Reshaping a nanobody against a yeast Impact domain protein

We start with a nanobody that lays its CDR3 loop along a strand of the target and rests CDR2 against a neighbouring helix. The target is an Impact N-terminal domain-containing protein from Saccharomycetales. Every structure and effect here comes from computed predictions, with nothing measured.

Target sequence: MNESELLVDRKSKFQGRCCTLTNRTKIDEILQNLLENDKRVRKASHPHMYAWRIGATEQGSSDNGENGAGQRLLTLLHQANVVNVLVIVTRWYGGIPLGSSRFRHISSTAVASLKKGGFLP

Starting nanobody: QVQLQESGGGLVQAGGSLTLSCAVSGLTSDNYAIGWFRQAPGKEREFVAAIMLNLGLTYYTDSVKGRFTISRDNAKNTVFLQMNSLKPEDTAVYYCAAQRLRNDFMTADPSYFSYWGQGTQVTVSS

A model of the two together, with the target as the first chain:
């Protein structure tokens, strides 16, 4: 899975991940494997905020407890015209509310992972 | 109870334009996608375009991209399909339909649309 660098802001940490997705029934397996193989992800406040697209007309998202995160990620995939992808962002809450900055960090770490995966230039 | 009513169909020459309207009532939230499907005689209904009411994101089948535009009037709960550069193969009954969204899941599969209008005929002559 393609990973962004860790982004740190006021002790909160964010990391984006992405992979190719051609079958939506694989999402649960991918998320389960991420949790089983990475103890730091298991300790995250929001282990897997995510969005996905398959082709131009099938999609979904999950906030994973961070209201609006899934919608932000889905909008990002749509605006960038990226398909056949699952993008995941992990957040470790640092104790200081970030307000709207959290959505910028969710987007920027997602973009960074998509660039590493070759989904964006 | 969600209700959909199409209007604006008719006969038009190839290369022409039409605007279809879908009046939508009975929505309890904006967690719906409103879509247009079309069905030519002897064929299955096929997806044309959709708009997510909550996010405003739009979707098109490949054969209409660049020619058709889906939009909504926020004040009137009306969804429009602007059809430009019409071709004889666009001839069909056009249906408006609604899909309830859960976790922003949307698909072009007509079996996921629970509410349907009665259809409006579009005929494109050569």
């Amino acid at each position: 899975m393609n990973e962004s660098e860790l982004l740190v802001d006021r002790k909160s940490k964010f990391q984006g991940r992405c992979c190719t997705l051609t079958n939506r029934t694989k999402i649960d397996e991918i998320l389960q494997n991420l949790l089983e193989n990475d103890k730091r992800v298991r300790k995250a406040s929001h282990p897997h905020m995510y969005a996905w697209r398959i082709g131009a007309t099938e999609q979904g998202s999950s906030d994973n407890g961070e209201n609006g995160a899934g919608q932000r990620l889905l909008t990002l995939l749509h605006q960038a015209n990226v398909v056949n992808v699952l993008v995941i962002v992990t957040r470790w809450y640092g104790g200081i509310p970030l307000g709207s900055s959290r959505f910028r960090h969710i987007s920027s770490t997602a973009v960074a992972s998509l660039k590493k995966g070759g989904f964006l230039p | 109870q969600v209700q959909l009513q199409e209007s604006g169909g008719g006969l038009v020459q190839a290369g022409g334009s039409l605007t279809l309207s879908c009046a939508v009532s009975g929505l309890t939230s904006d967690n719906y996608a409103i879509g247009w499907f079309r069905q030519a005689p002897g064929k299955e209904r096929e997806f044309v375009a959709a708009i997510m009411l909550n996010l405003g994101l739009t979707y098109y089948t490949d054969s209409v991209k660049g020619r058709f535009t889906i939009s909504r009037d926020n004040a009137k709960n009306t969804v429009f399909l602007q059809m430009n550069s019409l071709k004889p193969e666009d001839t069909a009954v056009y249906y408006c339909a609604a899909q309830r969204l859960r976790n922003d899941f949307m698909t072009a599969d007509p079996s996921y649309f629970s509410y349907w209008g009665q259809g409006t005929q579009v005929t494109v002559s050569s």

Numbering runs sequentially along each chain, without an antibody scheme. The binder's Asn103, Met106 and Ala108 pair backbone to backbone with the target's Ser61, Gln59 and Thr57, while its Phe105 lies against the target's Arg24 and Trp52. Each candidate mutates the best binder so far, which we call the parent.

1. We begin with L57R and T107L. The binder's Leu57 packs against target His78, and its Thr107 grazes target Thr57 and Glu58. The binder bearing both is predicted to engage the target far less tightly than the parent does. No reliable pose emerges. A charge may suit the His78 contact poorly, but we cannot separate the two mutations.

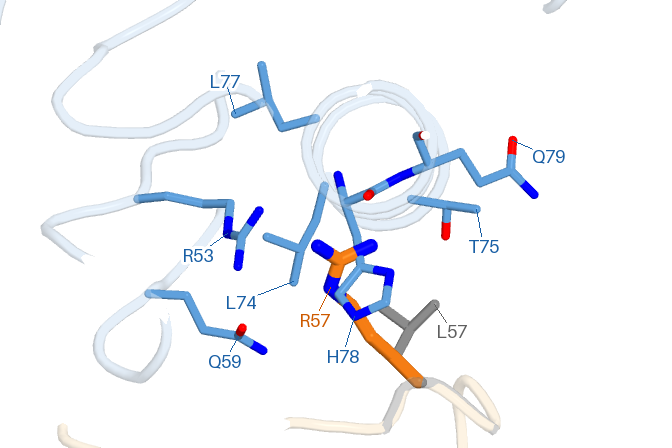
L57R overlaid on the parent's pose near target Leu74 and His78, with the old side chain gray, the new one orange and target residues blue. These views use one predicted model apiece and draw its polar contacts as dashes; the text counts only contacts that most of the models share.

2. F105L replaces the ring that lies against target Arg24 and Trp52. After this mutation, the binder is expected to hold on much more loosely than the parent, and its placement becomes uncertain. Leucine is still hydrophobic, so the site probably wants a broad, flat face against the arginine and tryptophan.

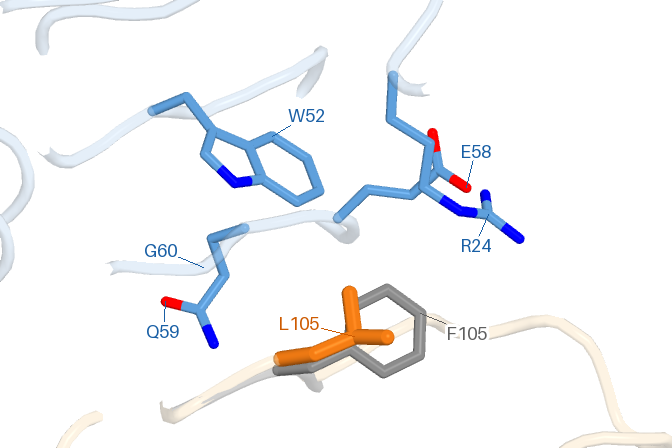
F105L beside target Arg24 and Trp52.

3. L55Q changes a CDR2 leucine that packs on target Gln71. Relative to the parent, it makes a far poorer predicted binder, with no dependable pose. Although Gln71 is polar, the useful contact may be with its carbon stem, which leucine can cover without burying a polar group.

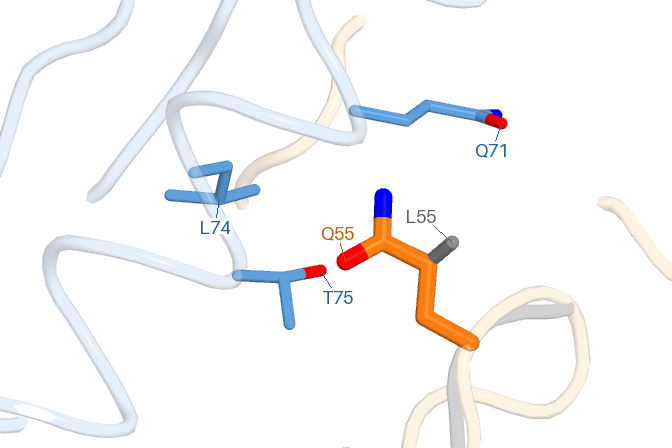
L55Q overlaid on the parent's pose near target Gln71, Leu74 and Thr75.

4. D104L removes an aspartate that hydrogen-bonds to target Ser61 and Gln71 and packs on Gln71 and Leu74. Next to the parent, this variant is predicted to bind about equally well. Leucine keeps the packing and loses the side-chain bonds, while its backbone bonds to target Gln59. The charge seems dispensable, but the parent stays.

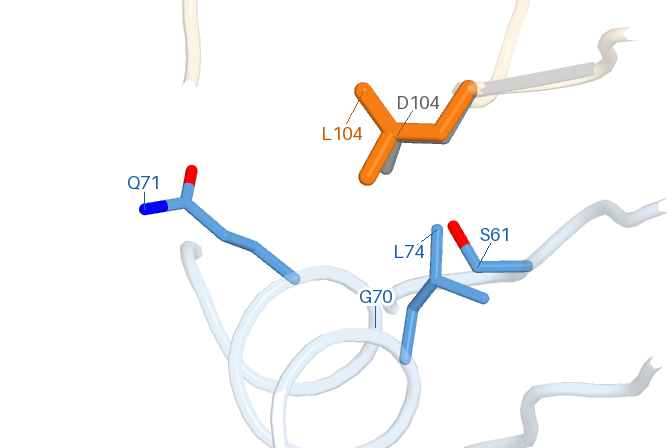
D104L among target Ser61, Gln71 and Leu74.

5. D104T and F105L alter both the aspartate at target Ser61 and Gln71 and the ring at target Arg24 and Trp52. Carrying them, the modelled complex appears much less stable than the parent's, and no pose can be trusted. F105L alone already does this, so we learn little about threonine.

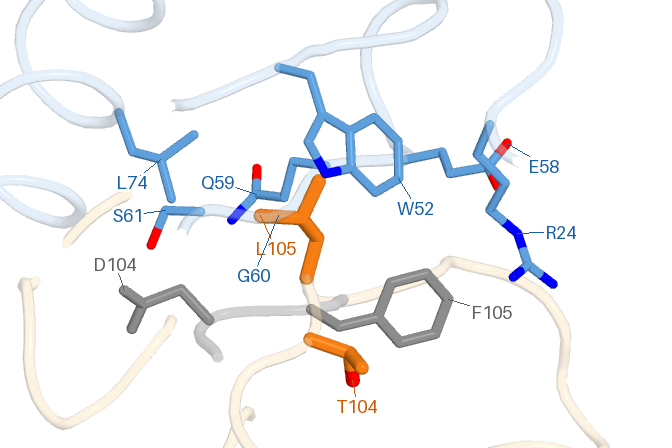
D104T and F105L overlaid on the parent's pose near target Arg24, Trp52, Ser61 and Leu74.

6. N103S shortens a residue whose backbone pairs with target Ser61. The binder bearing it is predicted to engage far less tightly than the parent, and finds no convincing pose. Serine could make the same backbone bond, so the contacts do not explain this. Perhaps asparagine helps shape the loop.

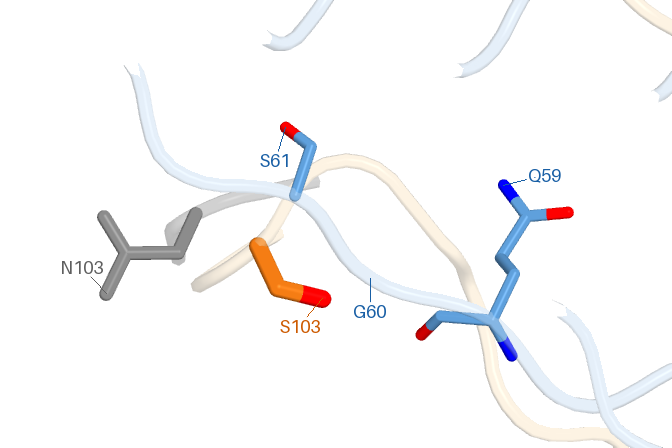
N103S overlaid on the parent's pose near target Gln59, Gly60 and Ser61.

7. Now take R102V and D104N. The binder's Arg102 has no steady contact, while its Asp104 meets target Ser61, Gln71 and Leu74. After both mutations, the binder is expected to hold on more tightly than the parent, and it becomes the new parent. Val102 makes no steady contact either. Asn104 keeps target Ser61 and Leu74, gives up Gln71 and adds a backbone bond to Gln59. A neutral amide may fit well here, though either mutation could be responsible.

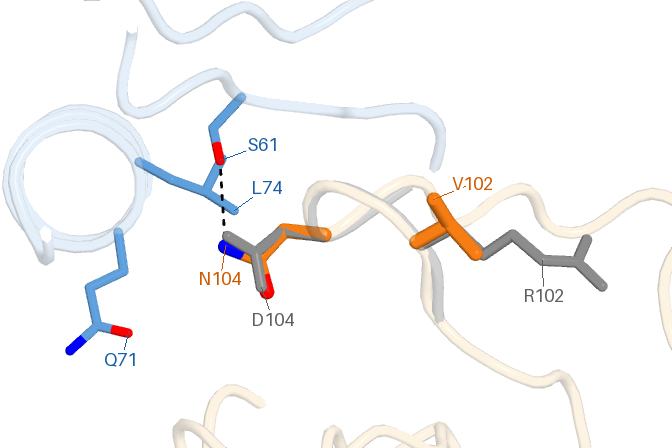
R102V and D104N, with target Ser61, Gln71 and Leu74.

8. M106F and T107S change the methionine that pairs with and packs on target Gln59, and the threonine grazing target Thr57 and Glu58. Relative to the parent, they make a much poorer predicted binder. Phe106 keeps the pairing and packs on target Thr57 and Gln59, and Ser107 bonds to target Glu58. However, the binder's Tyr59 loses a contact with target Thr57, and its Asn104 loses the bond to target Gln59. The rigid ring may displace its neighbours.

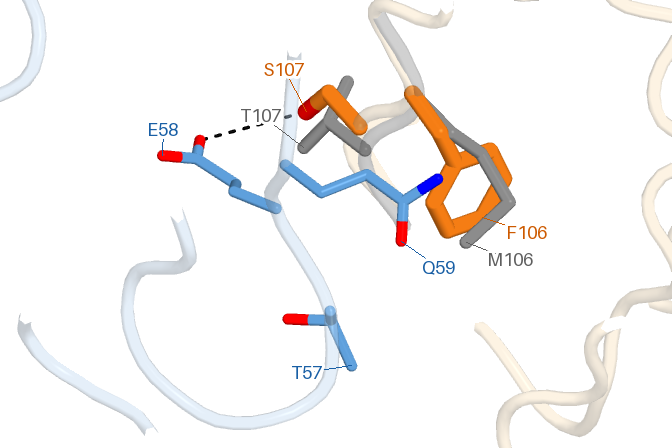
M106F and T107S along target Thr57, Glu58 and Gln59.

9. Q99M changes a CDR3 glutamine with no steady target contact. Next to the parent, this variant is predicted to bind better, and we carry it forward. Methionine makes no steady contact either, so any benefit is presumably indirect, perhaps through support of the loop.

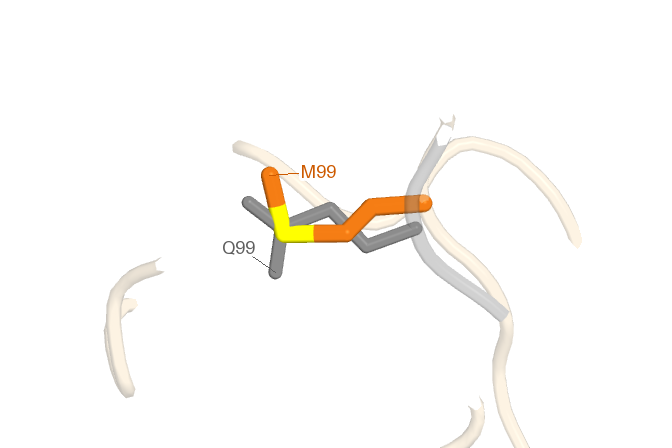
Q99M, with no target residue close enough to draw.

10. A108S adds a hydroxyl to the alanine that pairs with and packs on target Thr57. Carrying it, the modelled complex appears about as stable as the parent's. A serine hydrogen bond to that threonine replaces the old contacts, apparently an even trade. We keep alanine.

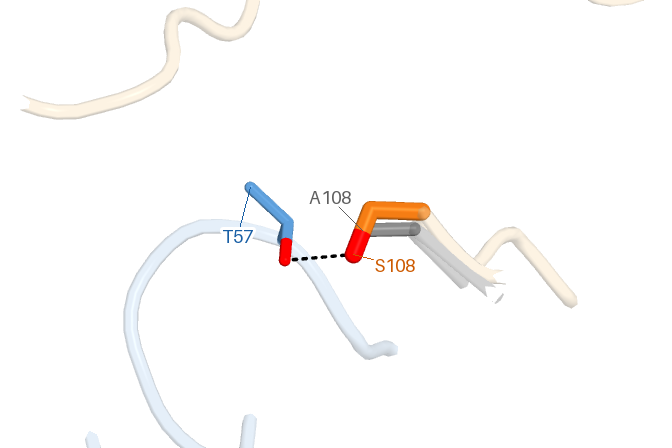
A108S beside target Thr57.

11. L57R and N104V change the leucine on target His78 and the asparagine at target Gln59, Ser61 and Leu74. The binder bearing them is predicted to engage far less tightly than the parent, with no settled pose. Both candidates containing L57R behave this way, which casts suspicion on arginine without isolating it.

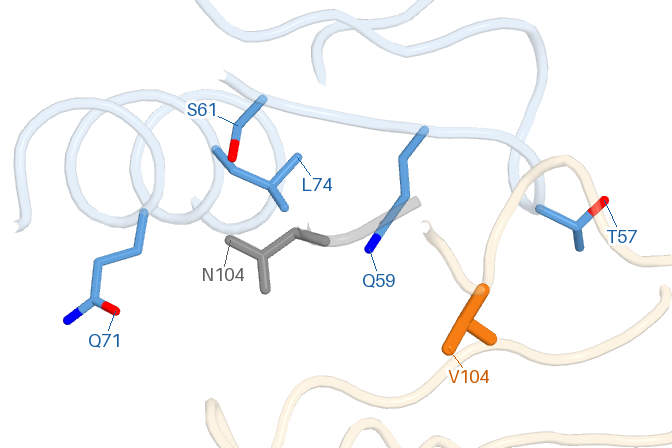
N104V overlaid on the parent's pose near target Gln59, Ser61 and Leu74.

12. N54S in CDR2 and F113W in CDR3 replace residues with no steady target contact. After these mutations, the binder is expected to hold on more tightly than the parent, so both are kept. Neither new residue makes a steady contact, leaving the gain unexplained and the credit unassigned.

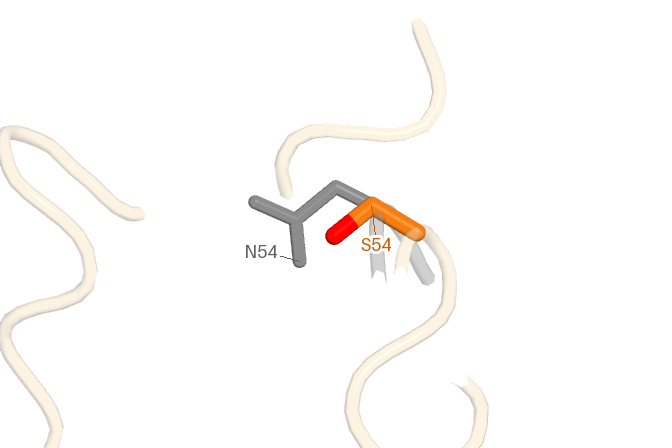
N54S, with no target residue close enough to draw.

13. F105T puts a small, branched residue in place of the ring on target Arg24 and Trp52. Relative to the parent, it makes a far poorer predicted binder. Threonine only brushes those residues and target Gln59 and Gly60, and is probably too short to fill the site.

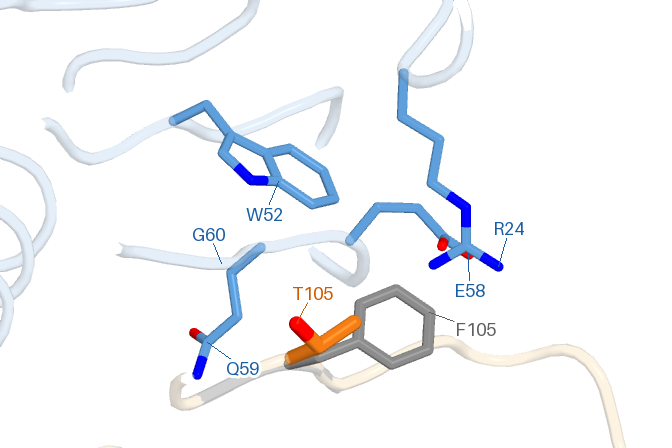
F105T near target Arg24, Trp52, Gln59 and Gly60.

14. F105D swaps that same ring for an acid beside target Arg24. Next to the parent, this variant is predicted to bind much worse. Aspartate forms no salt bridge with the arginine and only skims target Trp52 and the strand, while the binder's Tyr112 loses its bond to target Arg24. New bonds from the binder's Thr107 and Ala108 to target Glu58 evidently cannot replace the packing.

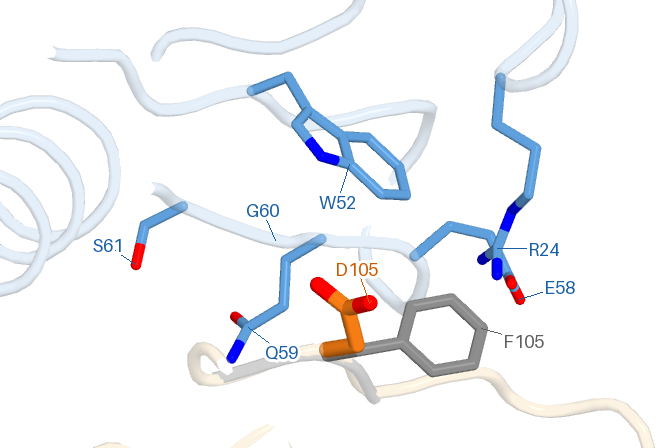
F105D near target Arg24, Trp52 and Ser61.

15. Y59Q and F105W change the tyrosine that bonds to target Gln59 and packs on it and His78, along with the ring on target Arg24 and Trp52. Carrying both, the modelled complex appears less stable than the parent's. The new glutamine turns to target Arg53 and Ala56. Trp105 keeps the packing and bonds to target Glu58, but the binder's Phe47, Asn104 and Tyr112 each lose a contact. Retained aromatic packing may be why this drop is milder than others involving position 105.

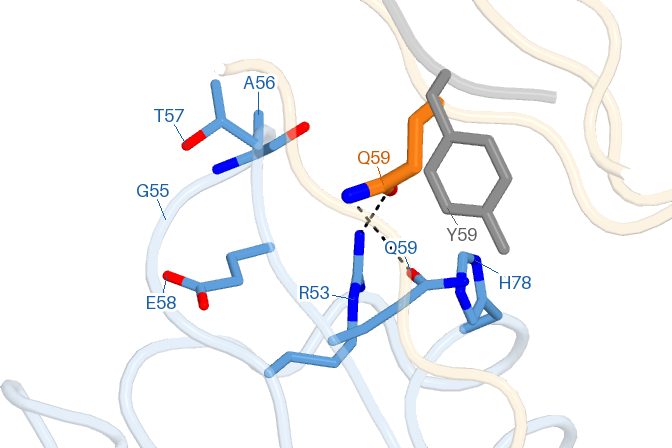
Y59Q among target Arg53, Ala56, Gln59 and His78.

16. S29D and D30N shift a negative charge along CDR1, where neither residue steadily touches the target. The binder bearing them is predicted to engage about as tightly as the parent does. The new residues also stay clear, which fits the lack of effect, and the parent stands.

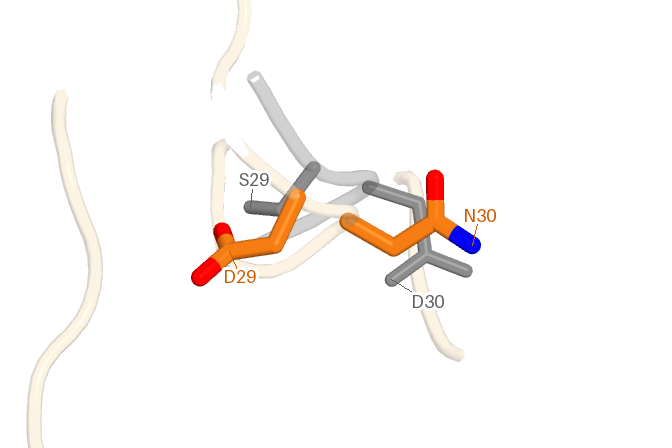
S29D and D30N, with no target residue close enough to draw.

17. N104L and F105V replace the asparagine at target Gln59, Ser61 and Leu74 and the ring on target Arg24 and Trp52. After both, the binder is expected to hold on far more loosely than the parent. Leu104 packs on target Gln71 and Leu74, but Val105 hardly reaches target Arg24, and the binder's Tyr112 loses its bond there. Since leucine was tolerated at 104 earlier, valine is the likelier cause.

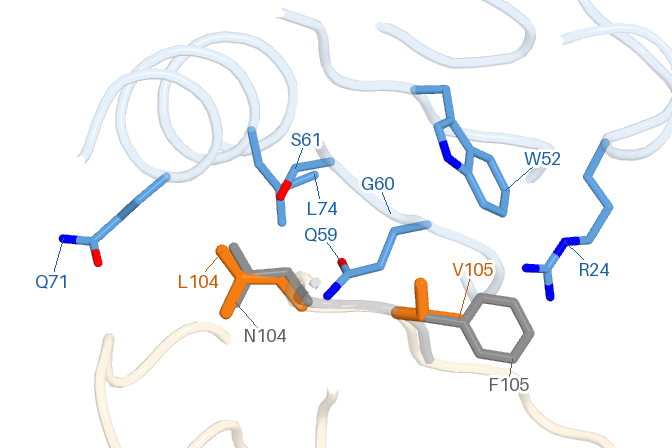
N104L and F105V near target Arg24, Trp52, Gln71 and Leu74.

18. F105Y and M106F alter the ring on target Arg24 and Trp52 and the methionine on target Thr57 and Gln59. Relative to the parent, they make a much poorer predicted binder. Tyr105 keeps the packing and bonds to target Arg24 and Glu58, and Phe106 keeps methionine's contacts. Yet the binder's Asn104 again loses its bond to target Gln59, as in candidate 8. That points toward M106F, though tyrosine is not cleared.

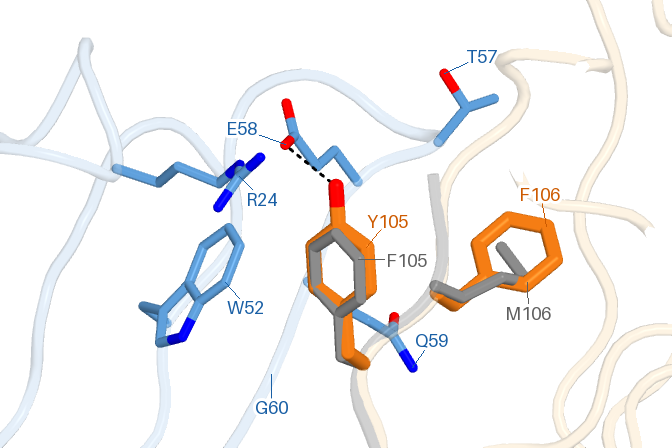
F105Y and M106F near target Arg24, Trp52, Thr57 and Gln59.

The best design is candidate 12, carrying N54S, Q99M, R102V, D104N and F113W. It has a confidently modelled interface and is predicted to bind far better than the start.

Final nanobody: QVQLQESGGGLVQAGGSLTLSCAVSGLTSDNYAIGWFRQAPGKEREFVAAIMLSLGLTYYTDSVKGRFTISRDNAKNTVFLQMNSLKPEDTAVYYCAAMRLVNNFMTADPSYWSYWGQGTQVTVSS

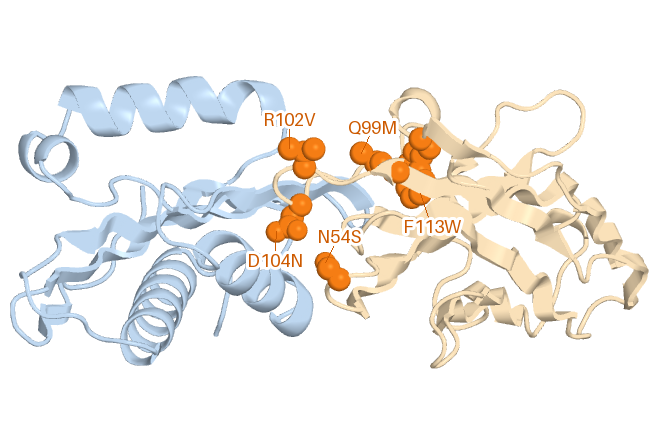
The final complex, with the target pale blue, the binder pale orange and side chains that differ from the start as orange spheres.

So what does this target want? The predictions favor a CDR3 paired with the target strand at Gln59 and Ser61, using asparagine at binder position 103, a neutral amide at 104 (leucine is tolerated) and flexible methionine at 106. They favor phenylalanine at 105 against target Arg24 and Trp52, with the binder's Tyr112 bonding to that arginine. In CDR2, they favor leucines at 55 and 57 against target Gln71 and His78, and tyrosine at 59 spanning target Gln59 and His78.

They argue against non-aromatic residues at 105, glutamine at 55 and serine at 103, and less certainly against arginine at 57 and phenylalanine at 106. Extra hydrogen bonds to target Glu58 bring no evident rescue. With the core contacts preserved, the predictions favor exploring nearby loop positions that make no steady contact, since every improved candidate changes at least one.